The target is a helix-turn-helix transcriptional regulator from Alphaproteobacteria, or possibly one domain of it.

Target sequence: MGDVTELMERFGGLVARHRKRMGMTQVALSEACGISVDMIVRIEGGGTGVRFPNIQHLADALQVDPAELFTSEVPSGKLARSSLNQLTTRLAALSDAELHLVSQLIDVALKFRR

Starting binder sequence: SDKEELIEEMERLAERVYDAMWAIVEKSPKNPEQRKRLRDVFFDVFALIFLLLSLFRRRAREARERQ

Predicted structure:
């Protein structure tokens, strides 16, 4: 199947891993993030995608940065170089206005490091 | 405040990018290797976007506390 199933399975596995690390049941996670327990079960099993606002709700409940729901290895301030090349290709699919705002995000974040 | 409004704009843009990237992944490449690469790019992009958002939120909070 050439659909998004592998995406959903990978994301759900990361959610389940963080939940188990916290010692939470699926019901407890449901209550902490405001997502129904049926939906938590589907998300962890890779049966559905997650809407963007619920990513932050999950991260808050799991006490992780949302980035940790997209990588099992939190970057040590760097991305693999091959992944960076692929990122550049995918960013090229954005509109010019969207790409400009992403660029401004990066610029402002770099200034805030000082 | 201006910083809070900027963060809200960044969040709206991040959501639009998320929806667009999801649509691109749904147009799966025929080649399984290319499909794996697309999936990896999706996760790398959003790990970066969320790290940037976290940095902005942290710095905005710290600036407010210093005042």

All structures and binding effects described here come from computation, not from measurement.

The first trial puts leucine in place of Met21 and methionine in place of Ala60, giving a poorer predicted binder than the starting design. Neither original residue has a steady contact with the target, yet the variant cannot be placed with confidence. The contacts do not explain this, and both edits are dropped.

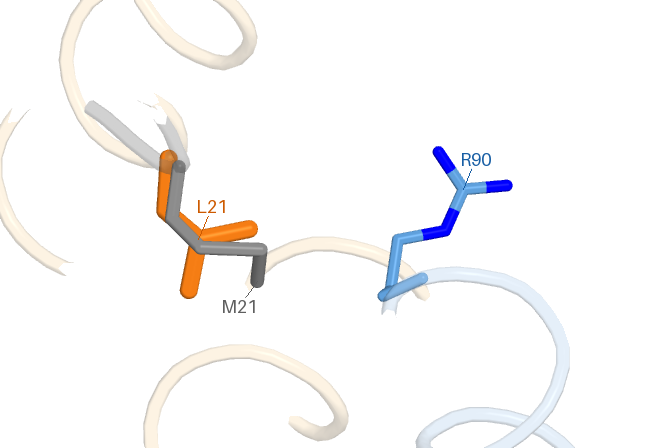
Leucine in place of Met21, overlaid on the earlier pose near target Arg90, with the old side chain gray, the new one orange and target residues blue. Each close-up shows one of several predicted models, with close polar atoms joined by dashes; some don't hold up in repeat predictions, and the text doesn't count them.

Phenylalanine in place of Met10, with glutamate in place of Arg59, makes a better predicted binder. Neither position previously engaged the target steadily. Now Phe10 lies against target Leu105 and Val108, and Glu59 against target Phe112. The pose shifts, letting binder Lys3 hydrogen-bond to the backbone of Phe112 and binder Leu6 meet target Lys111 and Phe112. Covering this largely hydrophobic stretch plausibly helps, though the edits cannot be credited separately. This variant becomes the parent sequence.

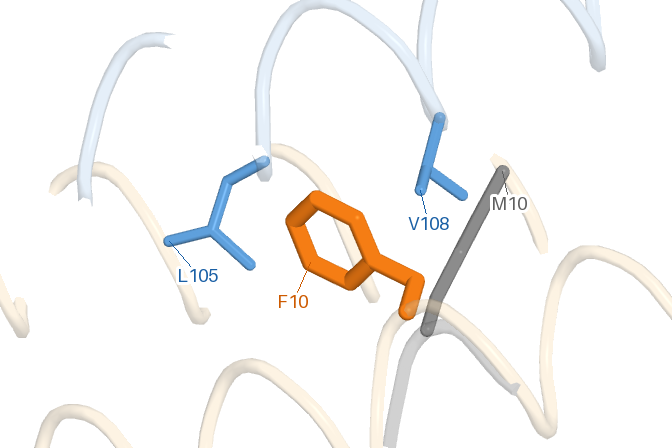
Phenylalanine in place of Met10, with the binders superposed beside target Leu105 and Val108.

With lysine in place of Ser28 and tyrosine in place of Arg37, the design is a poorer predicted binder. Ser28, in the binder's loop, hydrogen-bonds to target Asp3, whereas lysine only grazes target Met1 and Gly2. Tyr37 sits more firmly on target Ala93 than arginine did, but binder Lys3 loses its backbone hydrogen bond. The polar losses may outweigh the added packing.

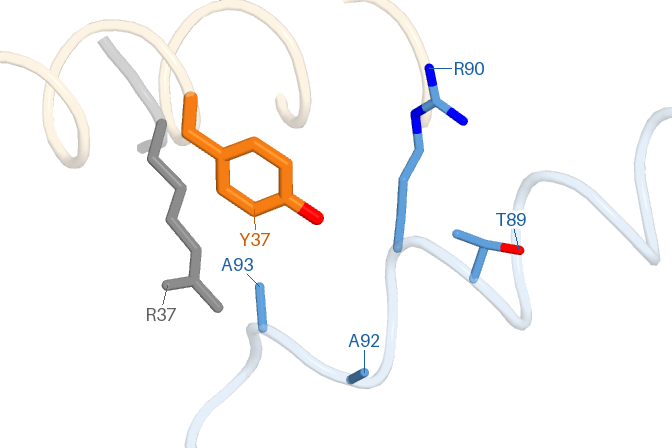
Tyrosine in place of Arg37, with target Thr89, Arg90, Ala92 and Ala93.

Leucine in place of Phe42 and alanine in place of Leu51 yield a poorer predicted binder. In the second helix, Phe42 rests on target Leu7 and Phe70, and Leu51 on target Ala67 and Val74. Their smaller replacements hardly reach the target, which suggests that these sites need hydrophobic bulk.

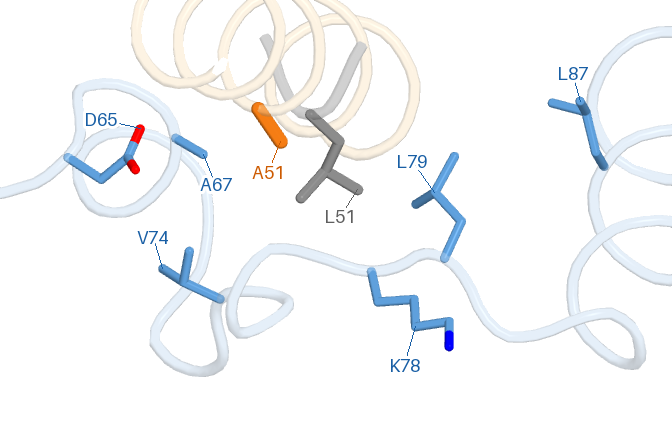
Alanine in place of Leu51, near target Asp65, Ala67 and Val74.

The next trial, asparagine in place of Val25 and methionine in place of Phe50, produces a much poorer predicted binder. Val25 touches target Asp3, Val4 and Leu7, while the polar asparagine holds no steady contact. Phe50 spans target Phe52, Ile55, Pro66, Ala67 and Phe70, of which methionine keeps only Pro66 and Ala67. The pose also shifts, pulling binder Lys3 off target Phe112.

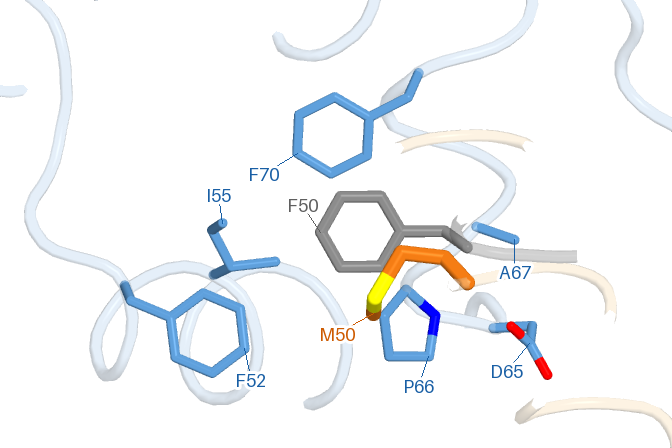
Methionine in place of Phe50, among target Phe52, Ile55, Pro66, Ala67 and Phe70.

Glycine in place of Ser28, paired with leucine in place of Phe50, also gives a much poorer predicted binder. Glycine gives up the hydrogen bond to target Asp3. Leucine reaches target Pro66, Ala67 and Phe70 but, like methionine, misses Phe52 and Ile55. Hydrophobicity alone seems insufficient here, perhaps because it takes a broad ring to span the pocket.

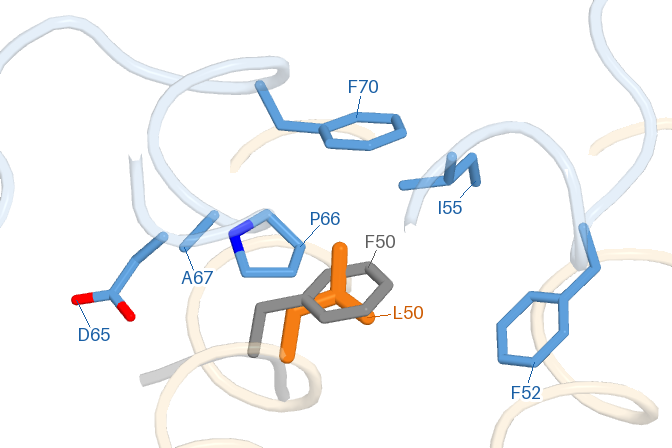
Leucine in place of Phe50, among target Phe52, Ile55, Pro66, Ala67 and Phe70.

When valine goes in place of Tyr18 and glutamate in place of Ser54, the predicted binder is far poorer, with no reliable pose. In the parent sequence, Tyr18 hydrogen-bonds to the backbone of target Val50 and leans on target Phe52 and Ile55, while Ser54 hydrogen-bonds to target Asp65. Valine is short and has no side-chain donor, and glutamate would bring a like charge toward Asp65. Either could be responsible.

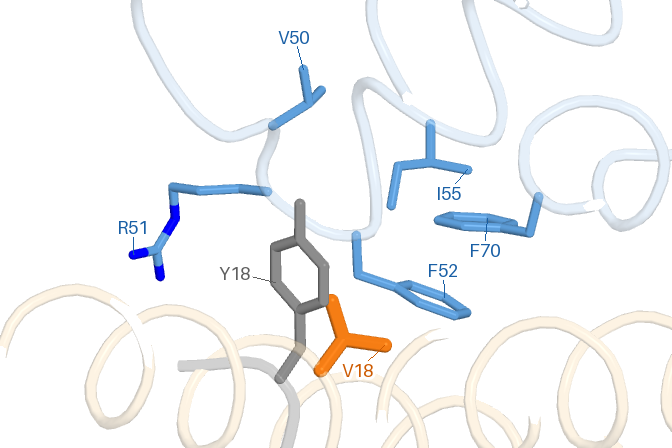
Valine in place of Tyr18, near target Val50, Phe52, Ile55 and Phe70.

Valine in place of Ala14 and isoleucine in place of Leu48 make a far poorer predicted binder, whose position on the target is uncertain. Ala14 sits against target Phe52, and Leu48 against target Leu87. Although the edits look conservative, both introduce beta-branching, which suits helices less well and may crowd a close fit.

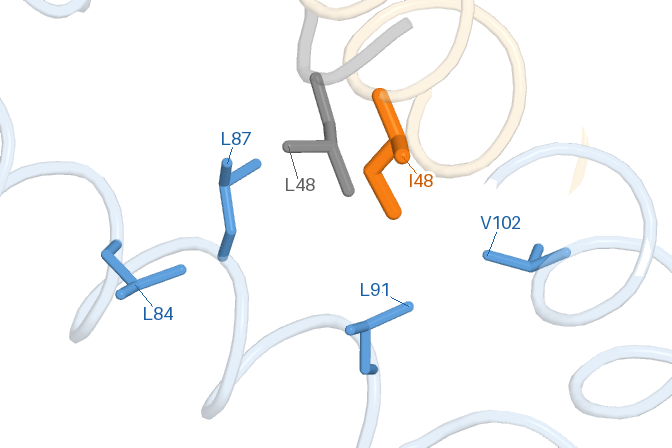
Isoleucine in place of Leu48, near target Leu84, Leu87, Leu91 and Val102.

Tryptophan in place of Tyr18, together with histidine in place of Ser28, results in a poorer predicted binder. Tryptophan preserves the tyrosine's hydrogen bond and packing, and adds target Phe70. Histidine, however, lets go of target Asp3, and binder Arg39, Phe42 and Ala47 lose packing on target Glu6, Phe70 and Thr71, respectively. The larger ring may displace its neighbours, but the loop edit could equally be the cause.

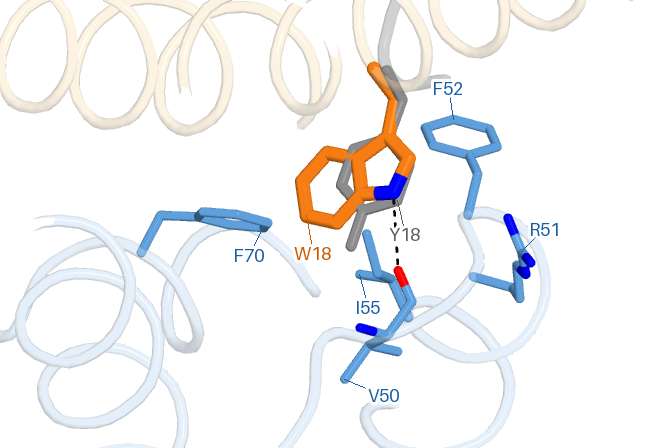
Tryptophan in place of Tyr18, near target Val50, Phe52, Ile55 and Phe70.

With methionine in place of Glu15 and tyrosine in place of Asp44, the variant is a much poorer predicted binder. Met15 keeps the contact with target Phe52 and adds Pro53. Tyr44 trades the aspartate's salt bridge to target Arg90 for packing on target Leu87, and binder Lys3 loses its hydrogen bond. The extra nonpolar contact apparently does not make up for these polar interactions.

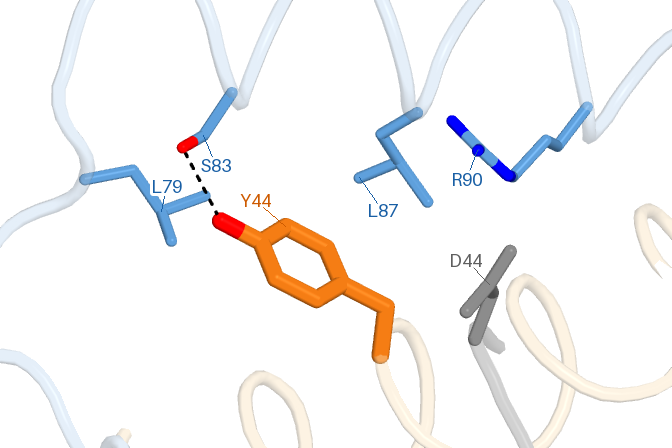
Tyrosine in place of Asp44, near target Leu87 and Arg90.

Glycine in place of Asp40 and leucine in place of Asp44 leave a far poorer predicted binder that finds no dependable pose. The aspartates form salt bridges with target Arg10 and Arg90, respectively, and neither replacement can do so. Glycine may also loosen the binder's second helix.

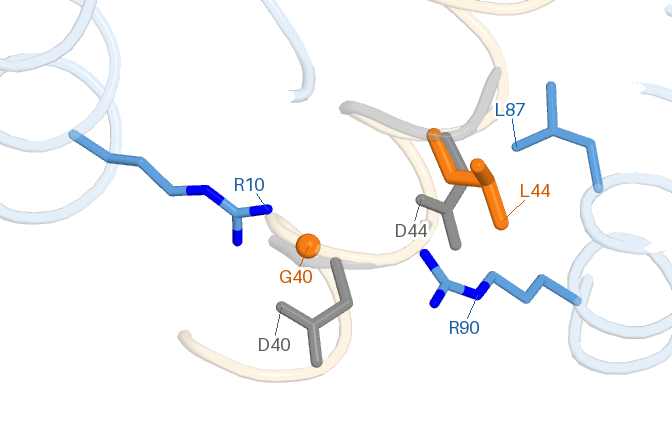
Leucine in place of Asp44 and glycine in place of Asp40, overlaid on the earlier pose near target Arg10, Leu87 and Arg90.

Arginine in place of Ile24, along with alanine in place of Val41, gives a better predicted binder. Isoleucine merely lies against target Glu98. Arginine forms a salt bridge with it, hydrogen-bonds to the backbone of target Ala93 and contacts target Ser95, so its chemistry seems better matched to this polar spot. Ala41 settles against target Arg90, where valine had no steady contact. Binder Ser28 loses its hydrogen bond to target Asp3, so that bond appears dispensable. Both edits enter the parent sequence.

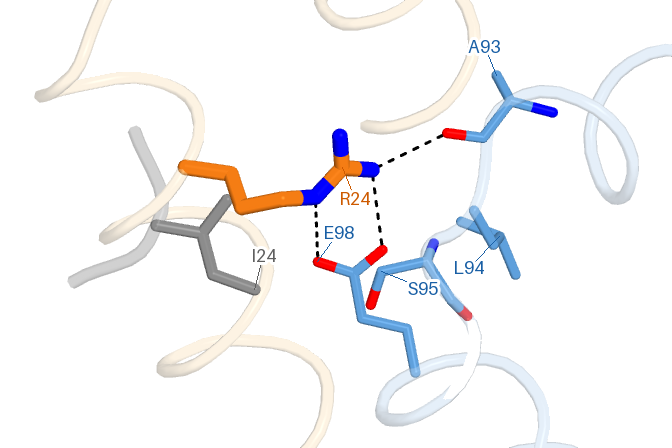
Arginine in place of Ile24, with target Ala93, Leu94, Ser95 and Glu98.

Phenylalanine in place of Leu13 and alanine in place of Phe43 produce a much poorer predicted binder, with no trustworthy placement. Leu13 lies on target Gln104 and Leu105, where a ring might be too bulky. Phe43 nestles among target Leu7, Arg10, Phe11 and Phe70, and alanine would probably leave that pocket empty.

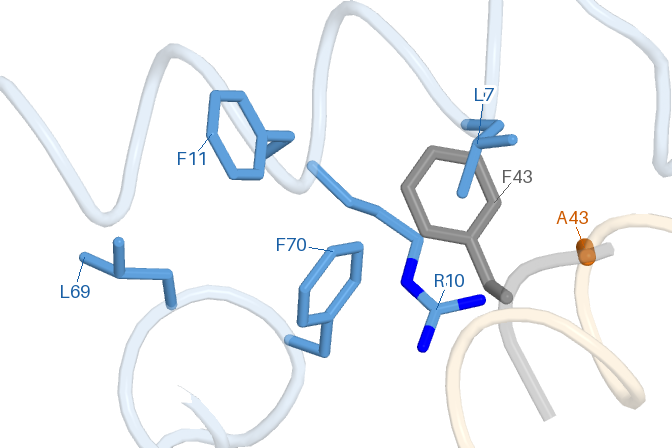
Alanine in place of Phe43, among target Leu7, Arg10, Phe11 and Phe70.

For aspartate in place of Ile7 and threonine in place of Phe50, the outcome is a far poorer predicted binder whose pose is unresolved. Ile7 contacts target Phe112, an unpromising partner for a carboxylate, and threonine is too small to cover the ring's pocket. Every replacement of Phe50 has fared badly, though always alongside another edit.

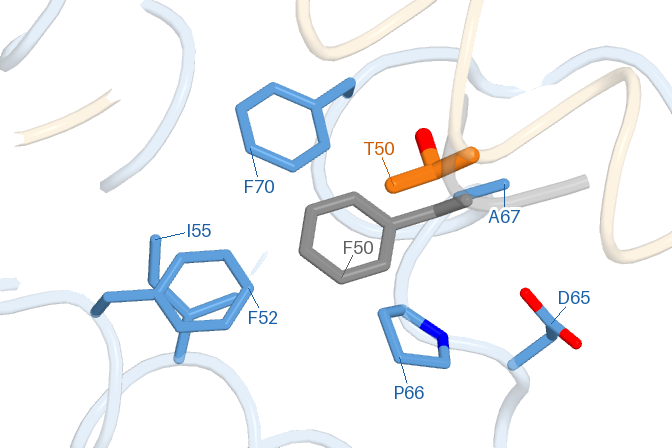
Threonine in place of Phe50, among target Phe52, Ile55, Pro66, Ala67 and Phe70.

Leucine in place of Val17 and alanine in place of Val25 yield a better predicted binder. Val17 touches target Leu101 and Val102, whereas leucine touches Glu98 and Leu101. Ala25 only brushes target Val4 and Leu7, on which valine rested, and a few contacts elsewhere disappear, including a salt bridge from binder Arg39 to target Asp3. The contacts offer little explanation for the gain, but both new residues favor a helix more than valine does. The pair is carried into the parent sequence.

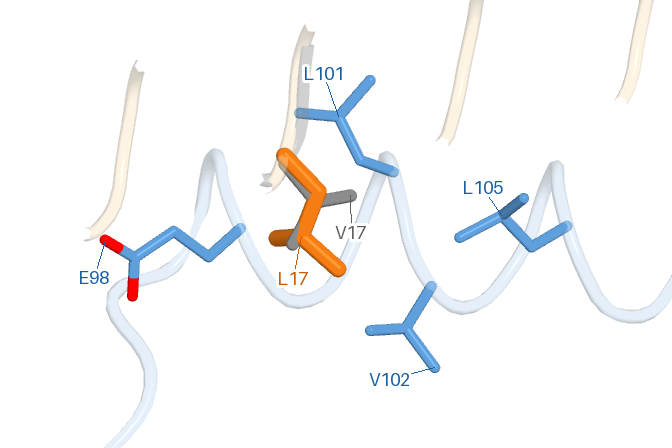
Leucine in place of Val17, near target Glu98, Leu101, Val102 and Leu105.

Serine in place of Asp40 and serine in place of Ala41 make a poorer predicted binder. Ser40 forfeits the salt bridge to target Arg10. Ser41 hydrogen-bonds to the backbone of target Arg90, where alanine simply packed. As with glycine at position 40, the missing charge is a likely cost, and the parent sequence stands.

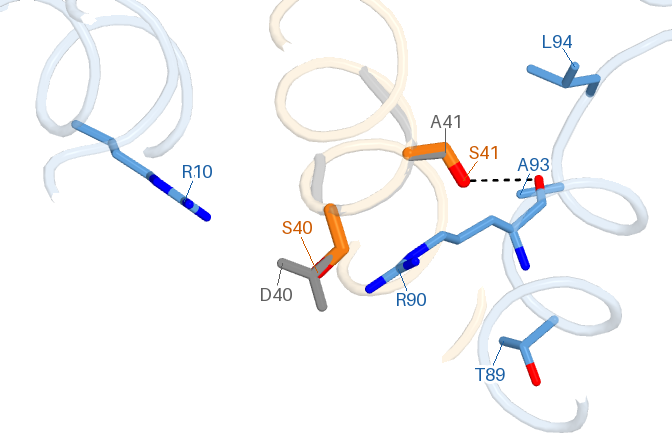
Serines in place of Asp40 and Ala41, near target Arg10, Arg90 and Ala93.

The best design overall carries Phe10, Leu17, Arg24, Ala25, Ala41 and Glu59. It is a far better predicted binder than the starting design, and its interface is modelled with confidence.

Final binder sequence: SDKEELIEEFERLAERLYDAMWARAEKSPKNPEQRKRLRDAFFDVFALIFLLLSLFRREAREARERQ

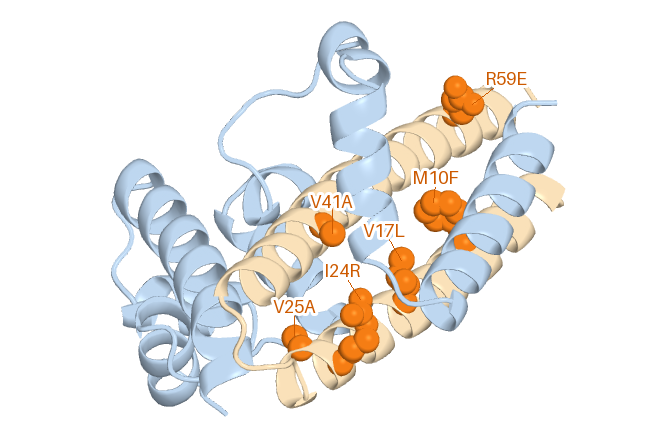
The whole final complex, with the target pale blue, the binder pale orange and the side chains that differ from the start as orange spheres.

Because the edits came in pairs, preferences at single positions remain inferences. The predictions favor an aromatic core on the binder: Phe50 across the target pocket lined by Phe52, Ile55 and Phe70, Phe42 and Phe43 against target Leu7 and Phe70, and Tyr18 combining packing with a hydrogen bond to the backbone of target Val50. They also favor nonpolar cover for the target's C-terminal stretch from Leu101 to Phe112, supplied by binder Leu6, Ile7, Phe10, Leu13 and Leu17.

Around these surfaces, the favored designs match charges, with binder Asp40 and Asp44 facing target Arg10 and Arg90, and binder Arg24 facing target Glu98. Small side chains appear to suit binder positions 14, 25 and 41, as does a short hydrogen-bond donor at 54, opposite target Asp65. The predictions argue against shrinking the core aromatics or Leu51, removing the paired aspartates, placing an acid at position 7, and adding beta-branched residues at closely packed helical sites.